Biochemist: A glutamate sits among the helices of this site on antibiotic biosynthesis monooxygenase from Rhodobacterales, and the binder facing it is a nanobody.

The target sequence is: MYSRIFTFCFQSLDAAKIGVGHLSTEIGGAIAQANIASLNILLHKEGKVTMVVRFDSLEDMNRFTQEQSRVLAGIQDVFKLREMTQNTAVSVYVFNREAATTIA

The starting nanobody is: QVQLQESGGGLVQPGSSLRLSCAASGFTFKYFPMHWVRQAPGKGPEWVSIIGGLGFYKNYATSVKGRFSISRDNPSKTLYLQMNSLRPEDSAVYYCARSKGYGFENLNSLDGIGYRGQGTQVTVSS

The predicted pose of the binder on its target:
């Protein structure tokens, strides 16, 4: 199981809140077409956003990276990010509490 | 002030095409998903389509999927709706709308809309 970790350093918290909207729309809205195990978008103080995507296979991760590359480049260009990085990791432990009800 | 100004509506026959435009001002256009919403006389508003701020994500109501196409031009701050194979049931006032954006799971719905324009009338009749 693999994770791709994106870090987006926006110019401000206000810009980051807008940028999360873009990520939620452009990538989150395409989840039904993507074979991903999970997507988490985390808003930090001072304009940092972390997006963690989990995959069952390297093939799924590589396909996601290829399919979403224009979206990621677009985020960097539109918001003039101070920094955008991405790292690959192996998921060695995952705990998910069984959800009683999924909120829509 | 957020301003959205629709144009391109008209009276057409069934099977015709129309292209709606929406000029946006008063906000950073490229930062926001944009929507089309329509409202027929005596009915509630109906969500029609969304486009993501970058223009890659697009989605449509099932009633228009395959016939309508949403697009945007961020440099000119303009939203478009290409409507093909128009039917009488497409007759409505069409509104350009800006997303609330940030964090909504129901983005593909009326709940995701923050602001809308004045509308442009589309009438499809024999």

Numbering runs sequentially along each chain, without an antibody scheme. How are the edits judged?

Structural biologist: Every effect comes from comparing predicted interfaces, so structures and outcomes alike are computed, not measured. Each design is set against the parent sequence, the best nanobody so far.

Biochemist: What does Y57K do, in CDR2?

Structural biologist: It is predicted to impair binding. The binder's Tyr57 lies against target Thr25, Glu26 and Gly29, with a backbone hydrogen bond to Glu26. With lysine, the nanobody has no reliable placement.

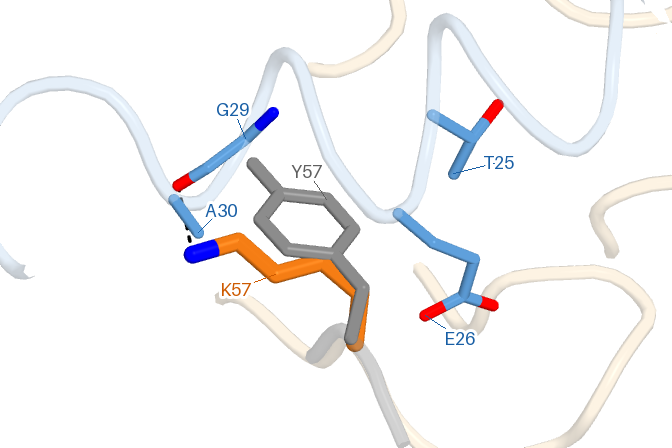
Y57K near target Thr25, Glu26 and Gly29, with the old side chain gray, the new one orange and target residues blue. In every panel, a dashed line is a polar contact in that particular model; a bond that most other predictions lack is treated as absent in the text.

Biochemist: And something smaller, Y57S?

Structural biologist: Predicted binding is reduced, and the pose is uncertain. Serine probably cannot cover the helix surface that the ring does.

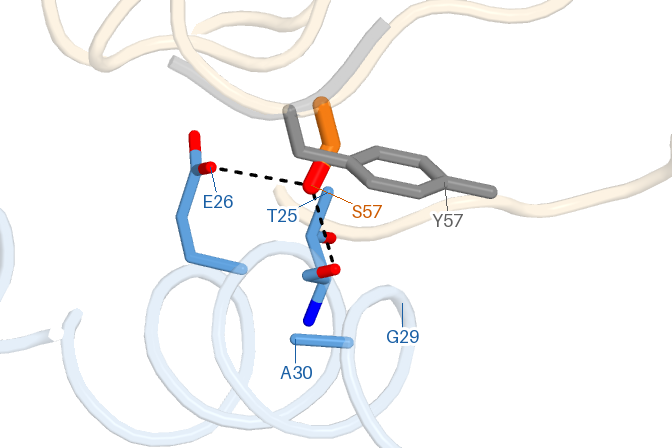
Y57S beside target Thr25, Glu26 and Gly29.

Biochemist: What about L54K, in the same loop?

Structural biologist: It comes out behind in the prediction. Leu54 nestles among target His22, Glu26, Val71, Gly74, Ile75 and Val78. Lysine gives no dependable pose, plausibly because this largely nonpolar patch suits a charge poorly.

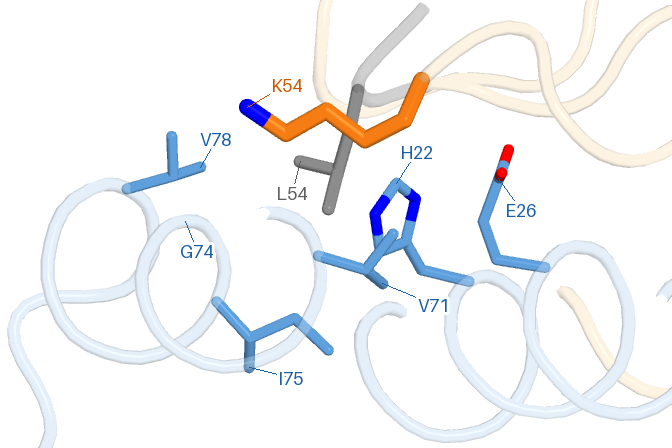
L54K among target His22, Glu26, Val71, Ile75 and Val78.

Biochemist: How does Y31S/G52Y fare, spanning CDR1 and CDR2?

Structural biologist: It is predicted to bind more weakly. Tyr31 rests on target Ile18, Val78 and Phe79, while Gly52 grazes Thr25 and Glu26. The new pose is unsettled, and either the lost ring or the added bulk could be responsible.

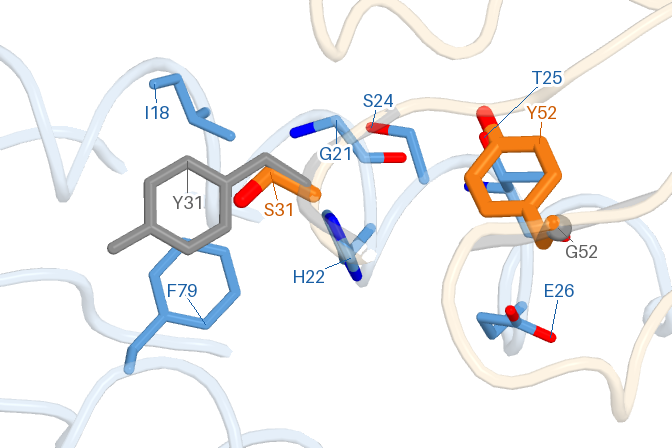
Y31S/G52Y laid onto the earlier pose, near target Ile18, Thr25, Glu26 and Phe79.

Biochemist: And F32Y, in CDR1?

Structural biologist: Predicted binding is reduced. Phe32 only brushes target His22, and the tyrosine design cannot be placed with confidence, so the contacts offer no explanation.

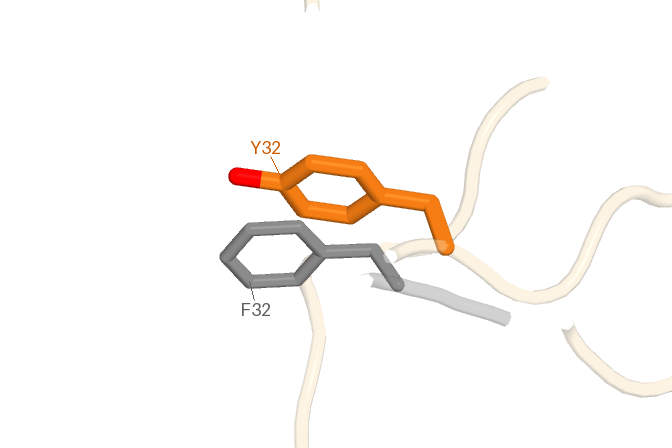
F32Y, with no target residue close enough to draw.

Biochemist: Back in CDR2, what of Y57T?

Structural biologist: This design comes out behind in the prediction, without a trustworthy pose. Threonine, like lysine and serine, lacks a flat ring, which may be what the surface around target Gly29 favors.

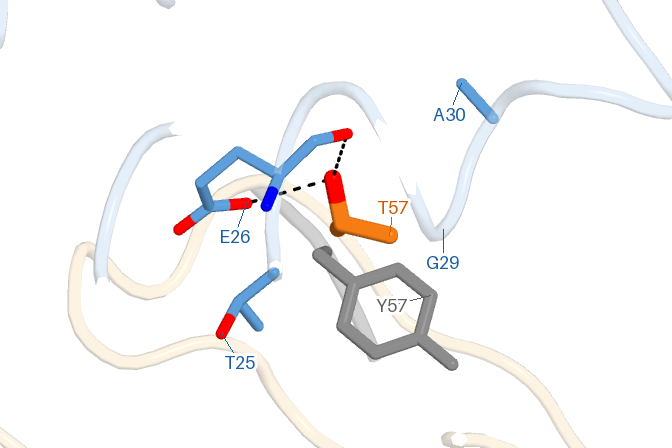
Y57T beside target Thr25, Glu26 and Gly29.

Biochemist: What happens with L107H, in CDR3?

Structural biologist: Predicted binding is essentially unchanged. Leucine touches target Thr25, whereas histidine touches Ser24, apparently an even trade. The starting nanobody remains the parent sequence.

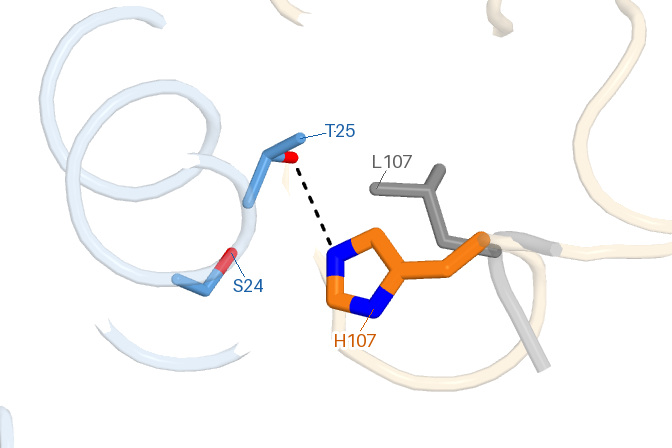
L107H near target Ser24 and Thr25.

Biochemist: And G101K, also in CDR3?

Structural biologist: It comes out ahead in the prediction and becomes the parent sequence. Neither glycine nor lysine holds a steady target contact, but the binder's Tyr102 gains target Ile18 and leaves Val20. The effect may be indirect, through the loop's shape.

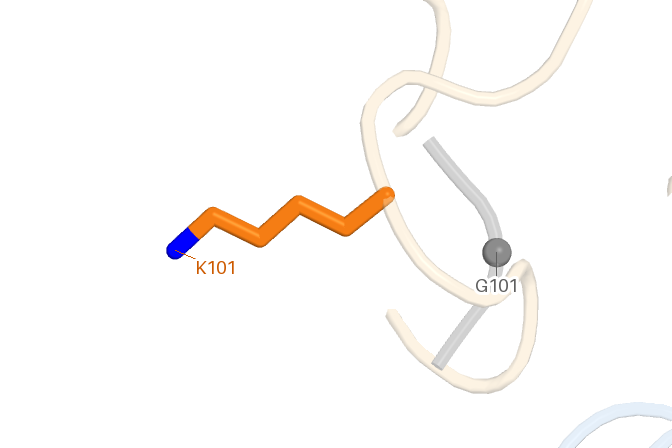
G101K, with the old binder laid onto the new pose and no target residue close enough to draw.

Biochemist: What does Y31T/G53S do?

Structural biologist: It is predicted to bind far more weakly. In the parent sequence, Tyr31 meets target Ile18, Val78 and Phe79 and has a backbone hydrogen bond to His22, while Gly53 has one to Glu26. No reliable pose emerges after the edits, and their effects cannot be separated.

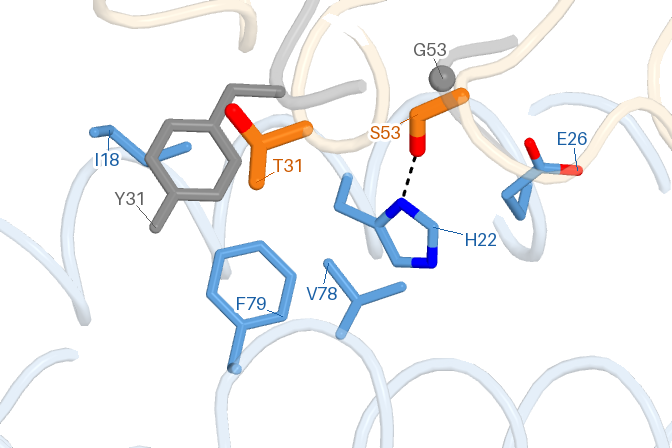
Y31T/G53S near target Ile18, His22, Glu26, Val78 and Phe79.

Biochemist: How about F104G/E105D, in CDR3?

Structural biologist: Predicted binding is improved, and both edits are kept. Phe104 leans on target Gly21, whereas Gly104 makes a backbone hydrogen bond to Ser24, perhaps because the loop can approach more closely. Position 105 has no lasting contact either way, but neither edit can be credited alone.

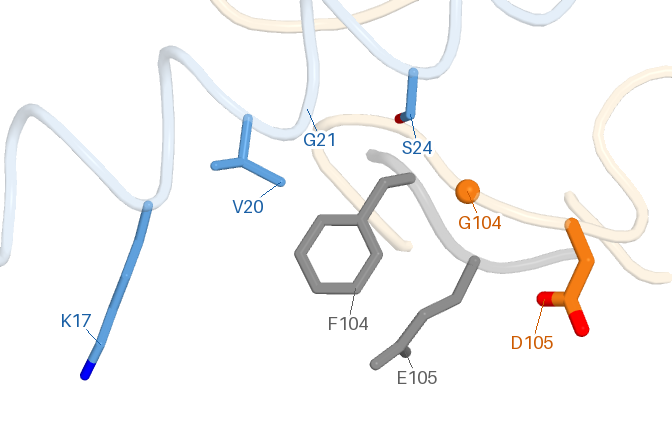
F104G/E105D near target Lys17, Val20, Gly21 and Ser24.

Biochemist: And K30N, in CDR1?

Structural biologist: It is predicted to improve binding and joins the parent sequence. Asparagine keeps the backbone hydrogen bond to target His22 but, in this model, lacks lysine's contact with Val78. That does not account for the gain.

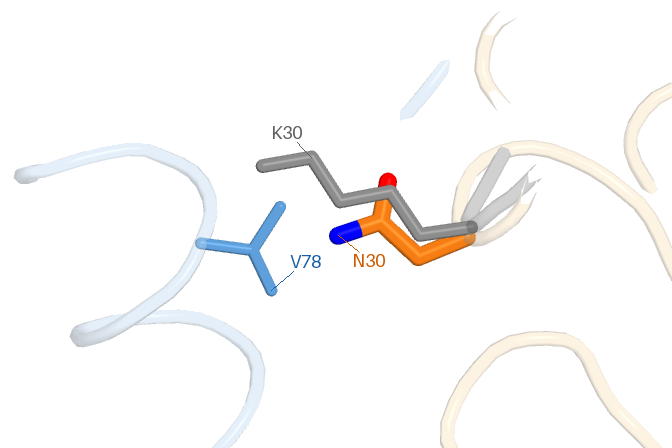
K30N beside target Val78.

Biochemist: What about a ring in CDR3, with G103F?

Structural biologist: That comes out behind in the prediction. Gly103 skims target Gly21, Ser24 and Thr25. Phenylalanine settles against Val20 and Gly21, but the hydrogen bond from binder Gly104 to Ser24 disappears, which may cost more than the packing returns.

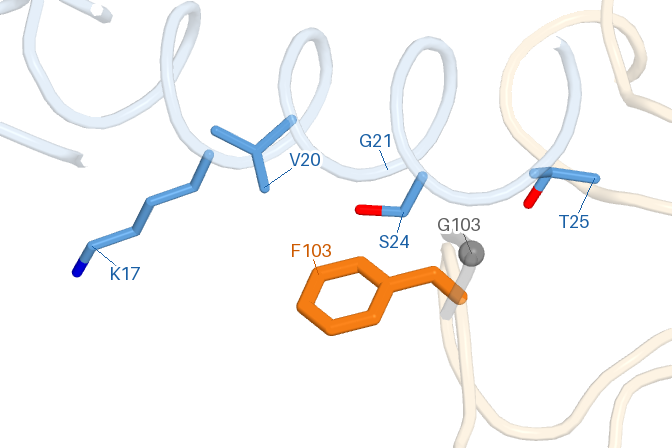
G103F near target Val20, Gly21, Ser24 and Thr25.

Biochemist: And next door, Y102F?

Structural biologist: Predicted binding is about the same, so tyrosine stays. Either ring sits on target Ile18, suggesting that the hydroxyl matters little. The binder's Tyr31 picks up target Val78, without evident benefit.

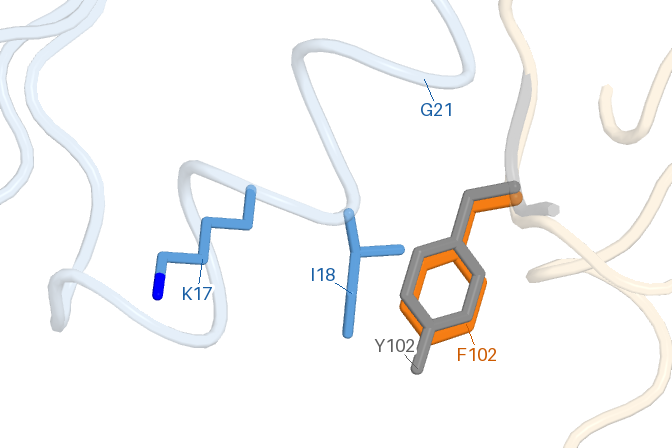
Y102F near target Lys17, Ile18 and Gly21.

Biochemist: How does Y31S/F56Q compare?

Structural biologist: It falls far behind in the prediction. Tyr31 presses on target Ile18, whereas serine only grazes Ile18 and His22. In CDR2, Gln56 retains phenylalanine's contacts with target Arg70 and Val71 and its backbone hydrogen bond to Glu26, but no longer packs against that glutamate. Losing either ring could matter.

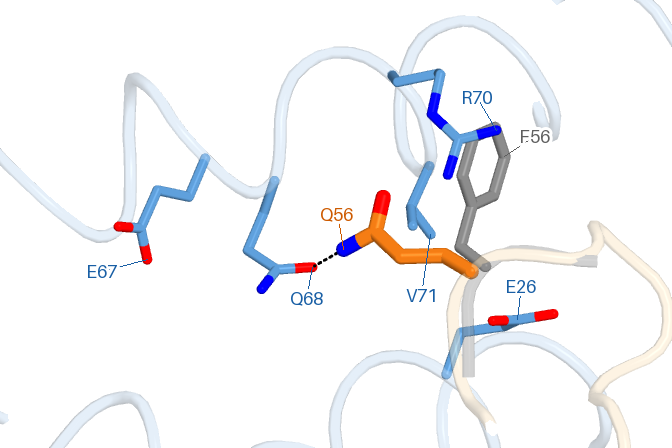
F56Q near target Glu26, Arg70 and Val71.

Biochemist: What about Y31W/G53K?

Structural biologist: Predicted binding is greatly reduced. The parent sequence has Tyr31 on target Ile18 and Gly53 bonded to Glu26, while this design has no convincing pose. Both residues grow, so crowding at either is possible.

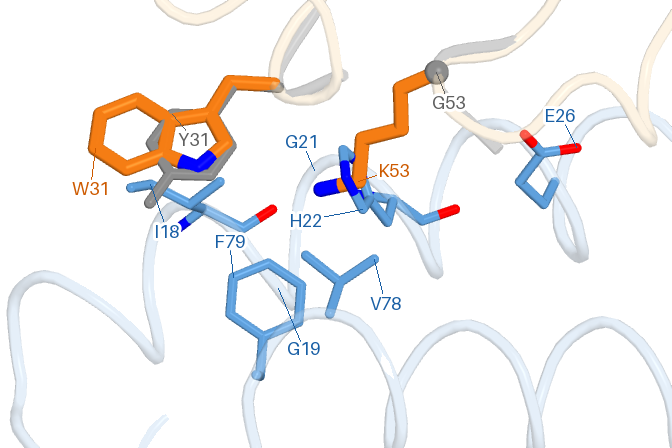
Y31W/G53K laid onto the earlier pose, near target Ile18, His22, Glu26 and Phe79.

Biochemist: And G53P by itself?

Structural biologist: It is predicted to bind more tightly and is carried forward. Proline has no backbone NH and gives up glycine's hydrogen bond to target Glu26, but its ring fits against His22, Thr25 and Glu26. That packing, and perhaps a stiffer loop, seems to outweigh the loss.

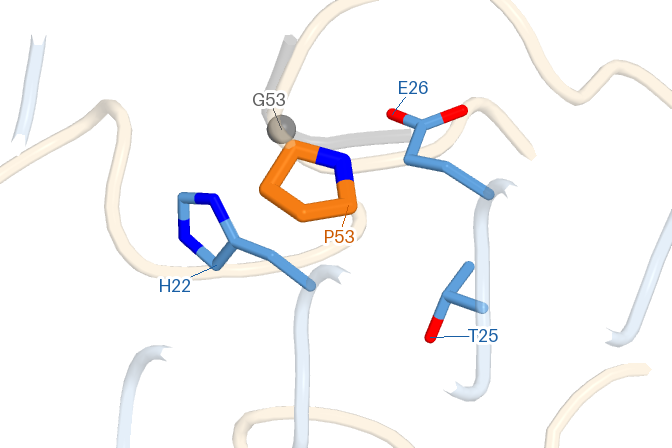
G53P beside target His22, Thr25 and Glu26.

Biochemist: What does L54N do on that background?

Structural biologist: It is predicted to impair binding severely. Leucine packs against target His22, Glu26, Gly74 and Ile75, while asparagine keeps only Gly74 and the backbone hydrogen bond to Glu26. Elsewhere, the bond to His22 passes from binder Asn30 to Tyr31, and Phe56 trades target Arg70 for Glu67. As with lysine, a polar side chain seems ill suited here.

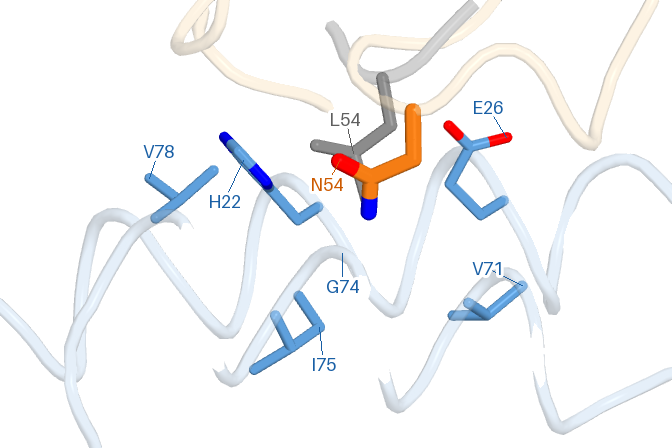
L54N among target His22, Glu26, Gly74 and Ile75.

Biochemist: And Y57F?

Structural biologist: Predicted binding is effectively unchanged, and the parent sequence keeps tyrosine. Phenylalanine preserves the contacts with target Thr25, Glu26 and Gly29, including the backbone hydrogen bond. Set beside lysine, serine and threonine, this points to the ring as the useful part.

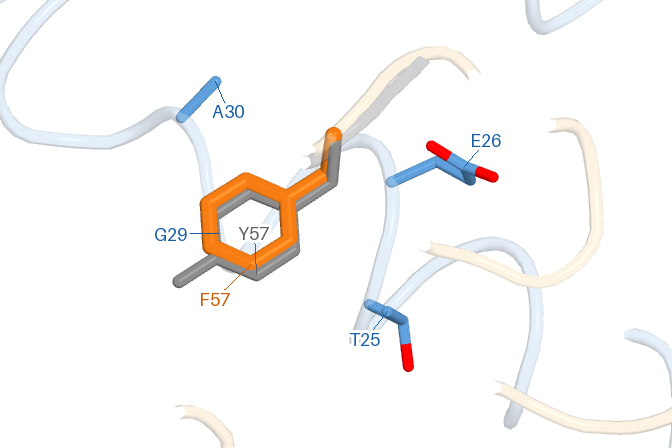
Y57F beside target Thr25, Glu26 and Gly29.

Biochemist: How does F56Y/G103N fare?

Structural biologist: It comes out behind in the prediction. Tyr56 keeps phenylalanine's contacts with target Glu26, Arg70 and Val71, and Asn103 skims the same surface as glycine. However, binder Gly104 loses its bond to target Ser24, as with G103F. That casts suspicion on position 103 without clearing F56Y.

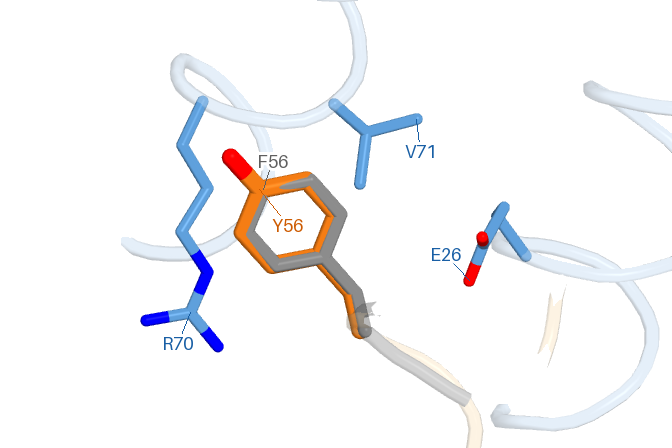
F56Y near target Glu26, Arg70 and Val71.

Biochemist: Which design is best overall?

Structural biologist: The one carrying K30N/G53P/G101K/F104G/E105D. It is predicted to bind far more tightly than the start, with a confidently modelled interface.

Its sequence is: QVQLQESGGGLVQPGSSLRLSCAASGFTFNYFPMHWVRQAPGKGPEWVSIIGPLGFYKNYATSVKGRFSISRDNPSKTLYLQMNSLRPEDSAVYYCARSKKYGGDNLNSLDGIGYRGQGTQVTVSS

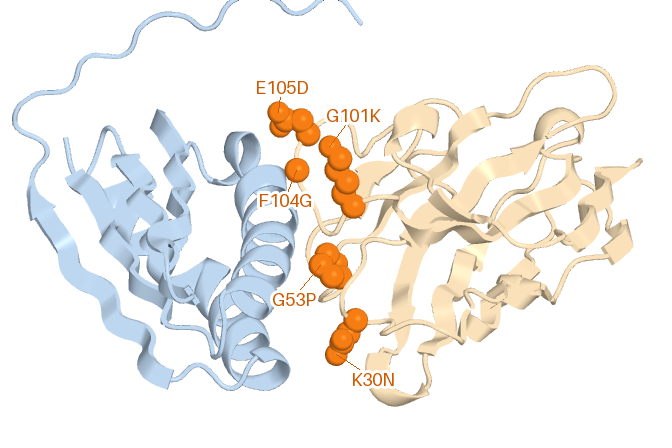
The final complex, with the target pale blue, the binder pale orange and side chains that differ from the start as orange spheres.

Biochemist: So what does this target want from a binder?

Structural biologist: The predictions favor a CDR2 that holds target Glu26 through backbone hydrogen bonds from positions 54 to 57 and surrounds it with nonpolar packing. That means proline at 53, leucine at 54 reaching target His22 and Ile75, phenylalanine at 56 against Arg70 and Val71, and tyrosine or phenylalanine at 57 over Thr25 and Gly29.

Around that core, they favor binder Asn30 at target His22, with Tyr31 and an aromatic residue at 102 on target Ile18. The evidence for positions 31 and 56 comes only from paired edits. CDR3 does best with Lys101, Gly103 and the Gly104/Asp105 pair, with Gly104 bonded to target Ser24.

The predictions argue against polar or charged residues at 54, removing the ring at 57, tyrosine at 32, and a larger residue at 103, even one that adds packing.